Engineer: The binder covers a mostly helical surface of a hemerythrin family protein from a Calditrichota bacterium. It is a minibinder of 78 residues.

Target sequence: MTFMPWKDEYSVGVQLFDDQHQKMFQFINDLNDAMMDVEEQAVLFAIIEGLIEYTKKHFKDEEDNLRRHCFSGLAEHEAEHQKLTKSVIDFSVENKNHDSSVTVKVMDFLYHWITDHILDSDKKYSEFLKGKEIIGDV

Starting binder: MSEIKRQALETARAGIAFFKRKGDPKSKIVVAKLEELEKLIEEAPSRDLPYLRFLKAMAEMLLYRNSRDLYEEVKRRQ

A model of the two together, with the target as the first chain:
């Protein structure tokens, strides 16, 4: 049973970024599984740190490609990435001292965090990047 | 109230009732999570279907992982 399955509505029309978004979903699903199984805090923290590191890679890949193609919305997109990066890092620091009741709040935060990025921000570049060369790896 | 919201609430509340009766330390942790989830579901706008599906999935996963039989019973009724 997959907690947060990938759906076509999340596609931004760029295969690399769709694959990277799906990997971010996998981190979130792994975290949910660990939380629902009442796993040790160290396991939860390791998954959150992995998500943060992957997020930084993903945001850099998006910014680099948008910059390379001179996307007019780049500055706005970078600003959104900075806010999202800060928010997940701040949230991770807070969770170092969390108890089990915070678990639902973590998943609620991550749901809005990733869906707001994809649906509200990334969709803005979908048509612009269509047919353009995208450089990077998953 | 949307059908998804009704189902999400039913799932959380069934879990709360079931695990409160068990009362062991692990079940108390599950109840605390389900009670926080119930509050989020109650506060969620009825028309925010993607968010309500997410909240419903979380409630279902809590039941599934902690009592497969309860999960199956609740799903059967929905």
């Amino acid at each position: 049973m997959t907690f947060m399955p990938w759906k076509d509505e999340y596609s931004v029309g760029v295969q690399l970024f769709d694959d990277q978004h799906q990997k971010m979903f996998q981190f979130i699903n792994d975290l949910n599984d660990a939380m629902m199984d009442v796993e040790e805090q160290a396991v939860l923290f390791a998954i959150i740190e992995g998500l943060i590191e992957y997020t930084k890679k993903h945001f850099k890949d998006e910014e680099d490609n948008l910059r390379r193609h001179c996307f007019s919305g780049l500055a706005e997109h970078e600003a959104e990435h900075q806010k999202l990066t800060k928010s997940v890092i701040d949230f991770s620091v807070e969770n170092k001292n969390h108890d089990s009741s915070v678990t639902v709040k973590v998943m609620d935060f991550l749901y809005h965090w990733i869906t707001d990025h994809i649906l509200d921000s990334d969709k803005k570049y979908s048509e612009f990047l269509k047919g353009k060369e995208i450089i990077g790896d998953v | 109230m949307s059908e998804i919201k009704r189902q999400a609430l039913e799932t959380a509340r069934a879990g709360i009732a079931f695990f409160k009766r068990k009362g062991d330390p692990k079940s108390k942790i599950v109840v605390a999570k389900l009670e926080e989830l119930e509050k989020l579901i109650e506060e969620a706008p009825s028309r925010d279907l993607p968010y309500l599906r997410f909240l419903k999935a979380m409630a279902e996963m809590l039941l599934y992982r902690n009592s497969r039989d309860l999960y199956e019973e609740v799903k059967r009724r929905q």

How do they meet?

Analyst: The binder's second and third helices lie across target residues M35, M36 and the stretch from T103 to H112, reaching F3 near the target's N-terminus. All structures and binding effects here are predictions, not experimental findings.

Engineer: What happens with Y51F and F54L together in the binder?

Analyst: Predicted affinity decreases, and the variant has no reliable placement. Originally, Y51 hydrogen-bonds to target D108 and touches Y111 and H112, while F54 rests against F3, M107, D108 and Y111. One change removes a hydroxyl and the other a ring, so their effects cannot be separated.

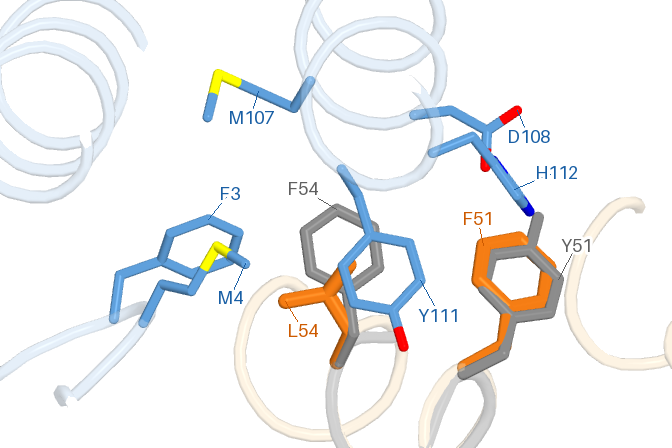
Y51F and F54L overlaid on the earlier pose near target F3, D108 and Y111, with old side chains gray, new ones orange and target residues blue. In every panel, a dashed line is a polar contact in that particular model; only those that persist from model to model count as bonds in the text.

Engineer: And L40N on the starting design?

Analyst: It is predicted to diminish binding. Binder L40 lies against target D108, whereas the asparagine variant's position is uncertain. A shorter, polar side chain may cover that surface less well.

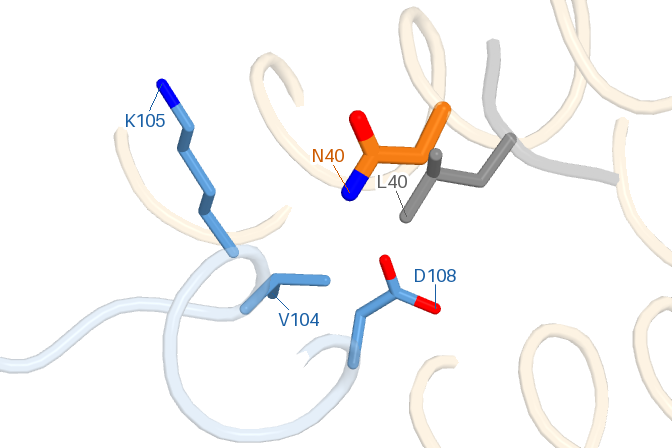
L40N beside target V104, K105 and D108.

Engineer: What does F54V do?

Analyst: Predicted affinity decreases, with no dependable binding arrangement. Valine is hydrophobic but probably too short to span target F3, M107 and Y111 as the ring does. The starting design remains the incumbent.

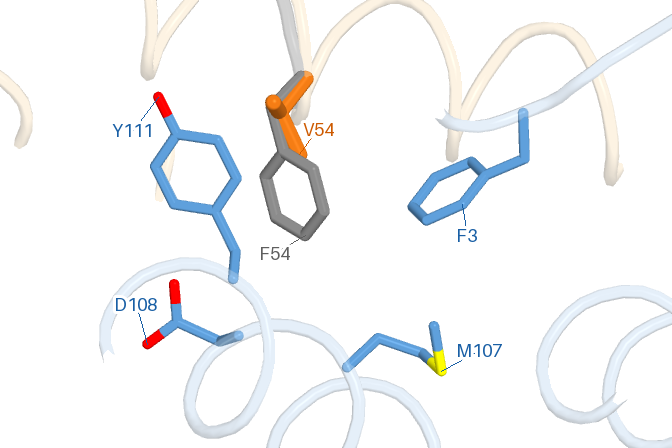
F54V overlaid on the earlier pose, with target F3, M107, D108 and Y111.

Engineer: How about K33H, in the second helix?

Analyst: That is predicted to boost binding greatly. The lysine hydrogen-bonds to the backbone of target M35 and touches T103 and V104. Histidine gives up that bond and nestles against M35 and V104, where a compact ring may fit better than a flexible, charged chain. Elsewhere, binder K26 reaches target V38, and binder M61 shifts from M1 to F3. This variant becomes the incumbent.

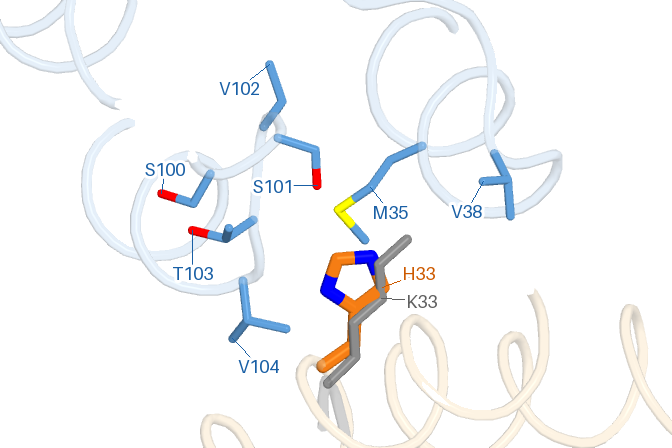
K33H among target M35, T103 and V104.

Engineer: With H33 in place, what does L40N do?

Analyst: Predicted affinity decreases sharply. Leucine again touches target D108, and the asparagine variant again cannot be placed with confidence. Although aspartate is charged, a polar neighbor apparently cannot replace the leucine.

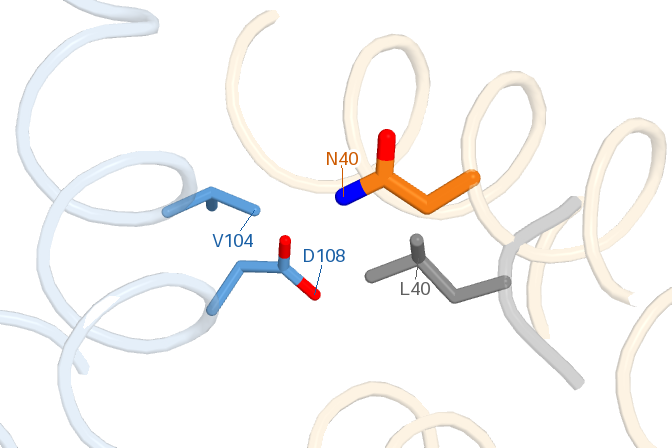
L40N next to target V104 and D108.

Engineer: What about methionine at 54, F54M?

Analyst: The change is predicted to diminish binding. Methionine keeps target F3 and Y111 but loses M107 and D108, and binder Y51 stops packing against Y111. New contacts with target M1 and the K105 backbone do not compensate. A flexible chain probably fills this space less well than a flat ring.

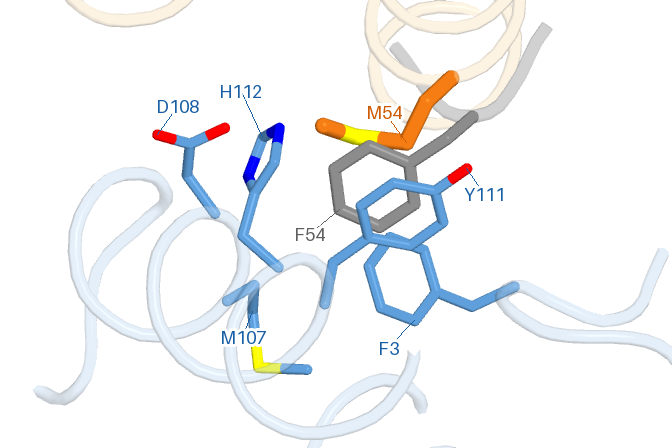
F54M with target F3, M107, D108 and Y111.

Engineer: Suppose L40N is paired with F54W.

Analyst: Predicted affinity decreases steeply, and the binder's placement is unresolved. Tryptophan might crowd the space between target F3 and Y111, but L40N alone already causes a large predicted loss, so this says little about tryptophan.

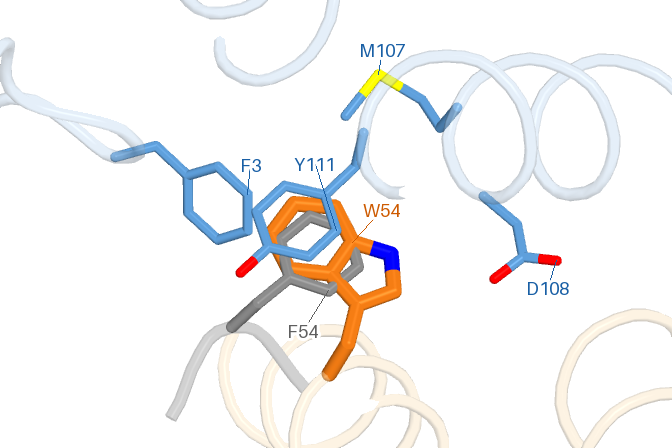
F54W near target F3, M107, D108 and Y111.

Engineer: How do E36T and L37M fare together?

Analyst: They are predicted to boost binding. Both positions already touch target V104. Threonine adds S101 and methionine adds M35, although binder F54 loses M107. Removing a charge beside V104 could help, as could methionine's longer reach, but neither change is isolated. Both join H33 in the incumbent.

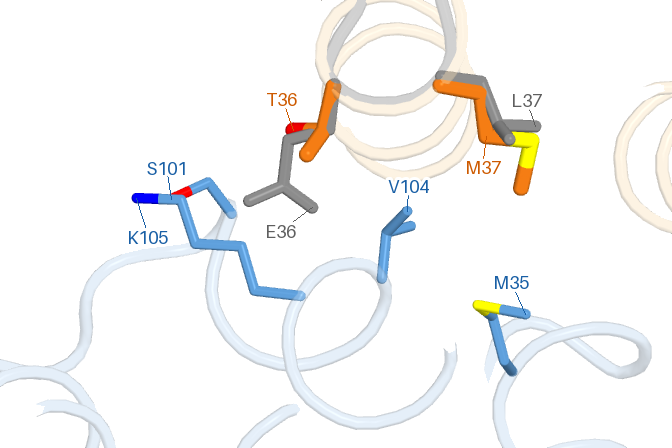
E36T and L37M near target M35, S101 and V104, with the old binder overlaid on the new pose.

Engineer: What comes of I29M with P50I?

Analyst: The pair is predicted to diminish binding severely, leaving no trustworthy pose. In the incumbent, I29 rests on target V38 and P50 only grazes Y111. Losing either isoleucine's branched shape or proline's backbone constraint could matter.

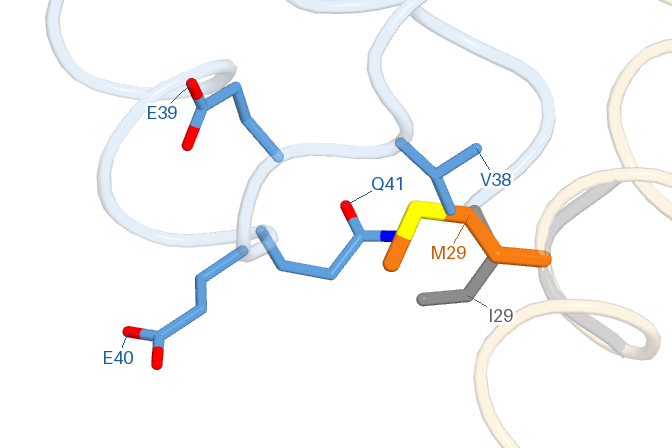
I29M overlaid on the earlier pose, beside target V38, E39 and Q41.

Engineer: And F54L by itself?

Analyst: Predicted affinity decreases substantially, though leucine still touches target F3 and Y111. Binder Y51 loses a backbone hydrogen bond with Y111, M37 leaves M35, and H33 leaves T103. Meanwhile, H33 gains a bond to the S100 backbone and R65 a salt bridge to D33. The ring may help seat the whole binder.

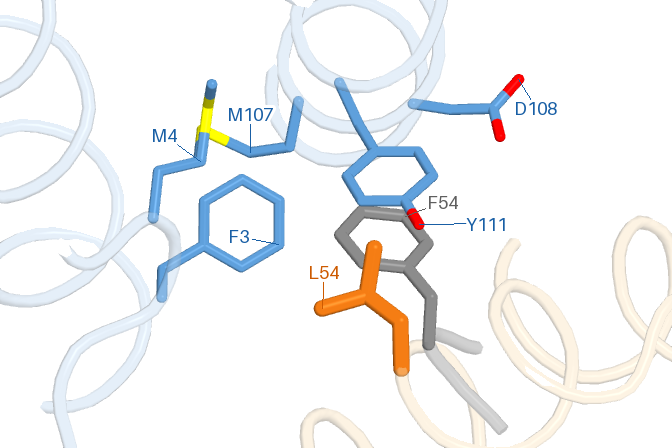
F54L with target F3, M107 and Y111.

Engineer: What is the effect of M61Q, in the third helix?

Analyst: Predicted affinity increases. Glutamine preserves methionine's contacts with target F3 and M36, and its amide adds a hydrogen bond to N32, which plausibly suits this partly polar spot. Elsewhere, binder K26 forms a salt bridge with E39 and I29 reaches Q41, while T36 leaves S101. The incumbent now includes Q61.

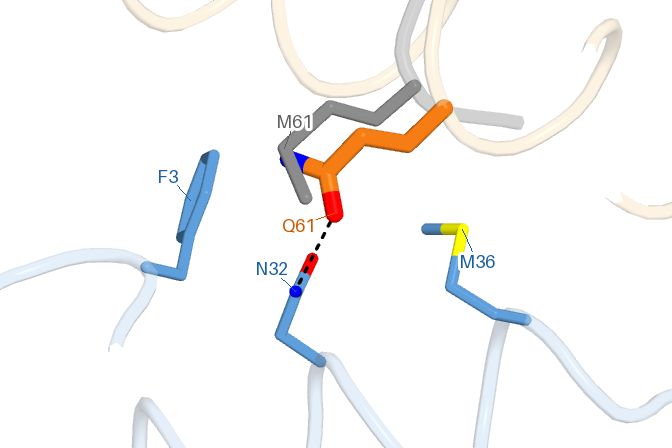
M61Q among target F3, N32 and M36.

Engineer: What does T36F give?

Analyst: A large decrease in predicted affinity. Binder T36 touches only target V104, and phenylalanine adds S101 and K105. However, the K26 salt bridge to E39 and the I29 contact with Q41 disappear. The bulky ring may nudge the second helix out of position.

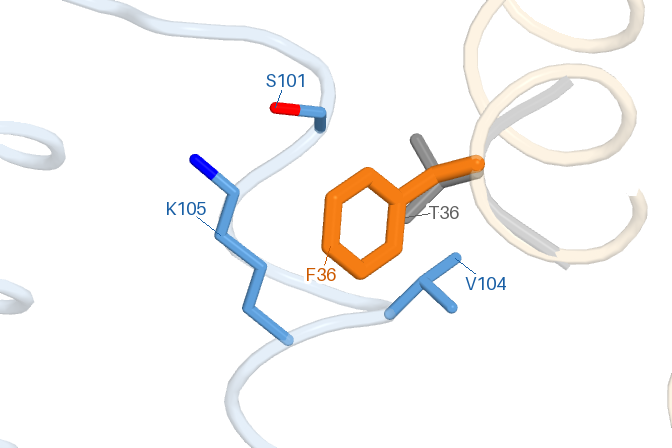
T36F against target S101, V104 and K105.

Engineer: And L55K?

Analyst: It is predicted to diminish binding markedly. Leucine only brushes target D108, and lysine brushes D108 and V104 without forming a salt bridge. Binder K26 and I29 again lose E39 and Q41. The local contacts explain little, though leucine may support the binder's own fold.

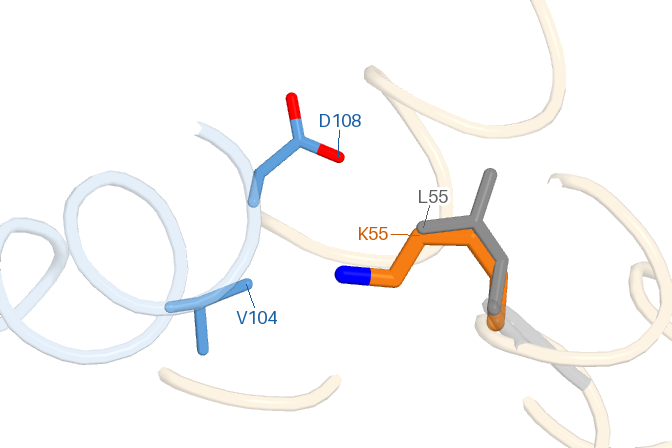
L55K near target V104 and D108.

Engineer: How does Q61Y compare with the incumbent?

Analyst: Predicted affinity decreases considerably. Tyrosine hydrogen-bonds to target D33 instead of N32 and touches M1, N32 and M36, but leaves F3. Binder F54 and M58 gain contacts with D108 and V104, while the second helix loses packing against E39, Q41 and M35. The larger side chain may tilt the binder.

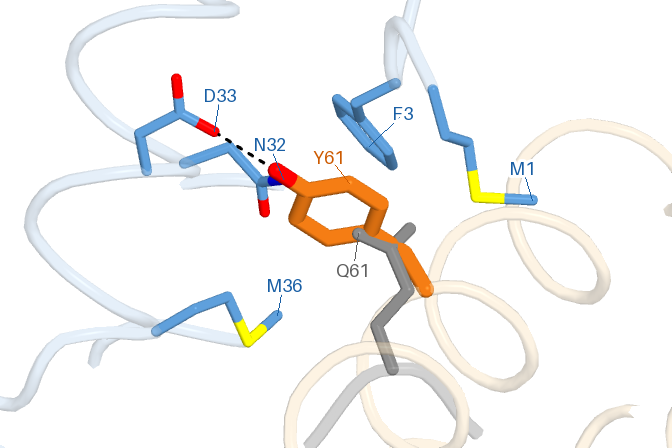
Q61Y with target M1, F3, N32, D33 and M36.

Engineer: What about I29V?

Analyst: Predicted affinity is essentially unchanged. The shorter valine keeps target V38 and loses Q41, suggesting that the Q41 contact contributes little by itself. The incumbent keeps I29.

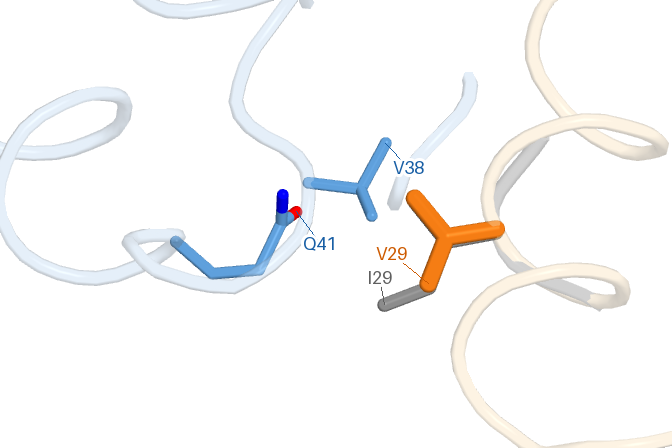
I29V beside target V38 and Q41.

Engineer: And F54N?

Analyst: That change is predicted to diminish binding strongly. In the incumbent, F54 touches target F3, M4, M107 and Y111, and asparagine retains only Y111. Binder T36 regains S101, but the E39 and Q41 contacts vanish. A small polar amide seems poorly matched to this hydrophobic patch.

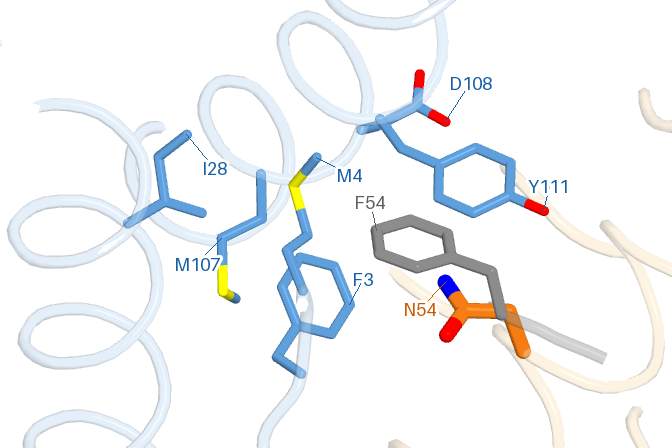
F54N among target F3, M4, M107 and Y111.

Engineer: Which design comes out best overall?

Analyst: The variant carrying K33H, E36T, L37M and M61Q. Its predicted affinity is far above that of the start, and its interface is modelled with confidence.

Its sequence is: MSEIKRQALETARAGIAFFKRKGDPKSKIVVAHLETMEKLIEEAPSRDLPYLRFLKAMAEQLLYRNSRDLYEEVKRRQ

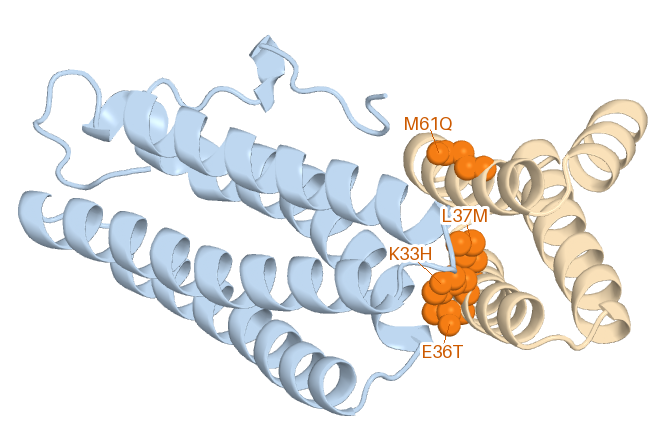
The whole final complex, with the target pale blue, the binder pale orange and side chains that differ from the start as orange spheres.

Engineer: So what does this target want from a binder?

Analyst: The predictions favor phenylalanine at binder position 54, with M58 alongside, covering the hydrophobic patch around target F3 and M107. Next to it, binder Y51 hydrogen-bonds to D108 and Y111, and L40 rests against D108.

Around target M35 and V104, they favor histidine at 33, which in the best design also bonds to the S100 backbone, and the pairing of a small threonine at 36 with methionine at 37. Glutamine at 61 combines packing with a hydrogen bond to N32, while binder L62 and R65 cover target M36. At the target's V38 loop, either isoleucine or valine serves at 29, and binder K26 pairs with E39.

They disfavor nonaromatic replacements at 54, asparagine at 40, lysine at 55, and bulky rings at 36 or 61. Extra local contacts can come with lower predicted affinity when contacts elsewhere along the interface are lost.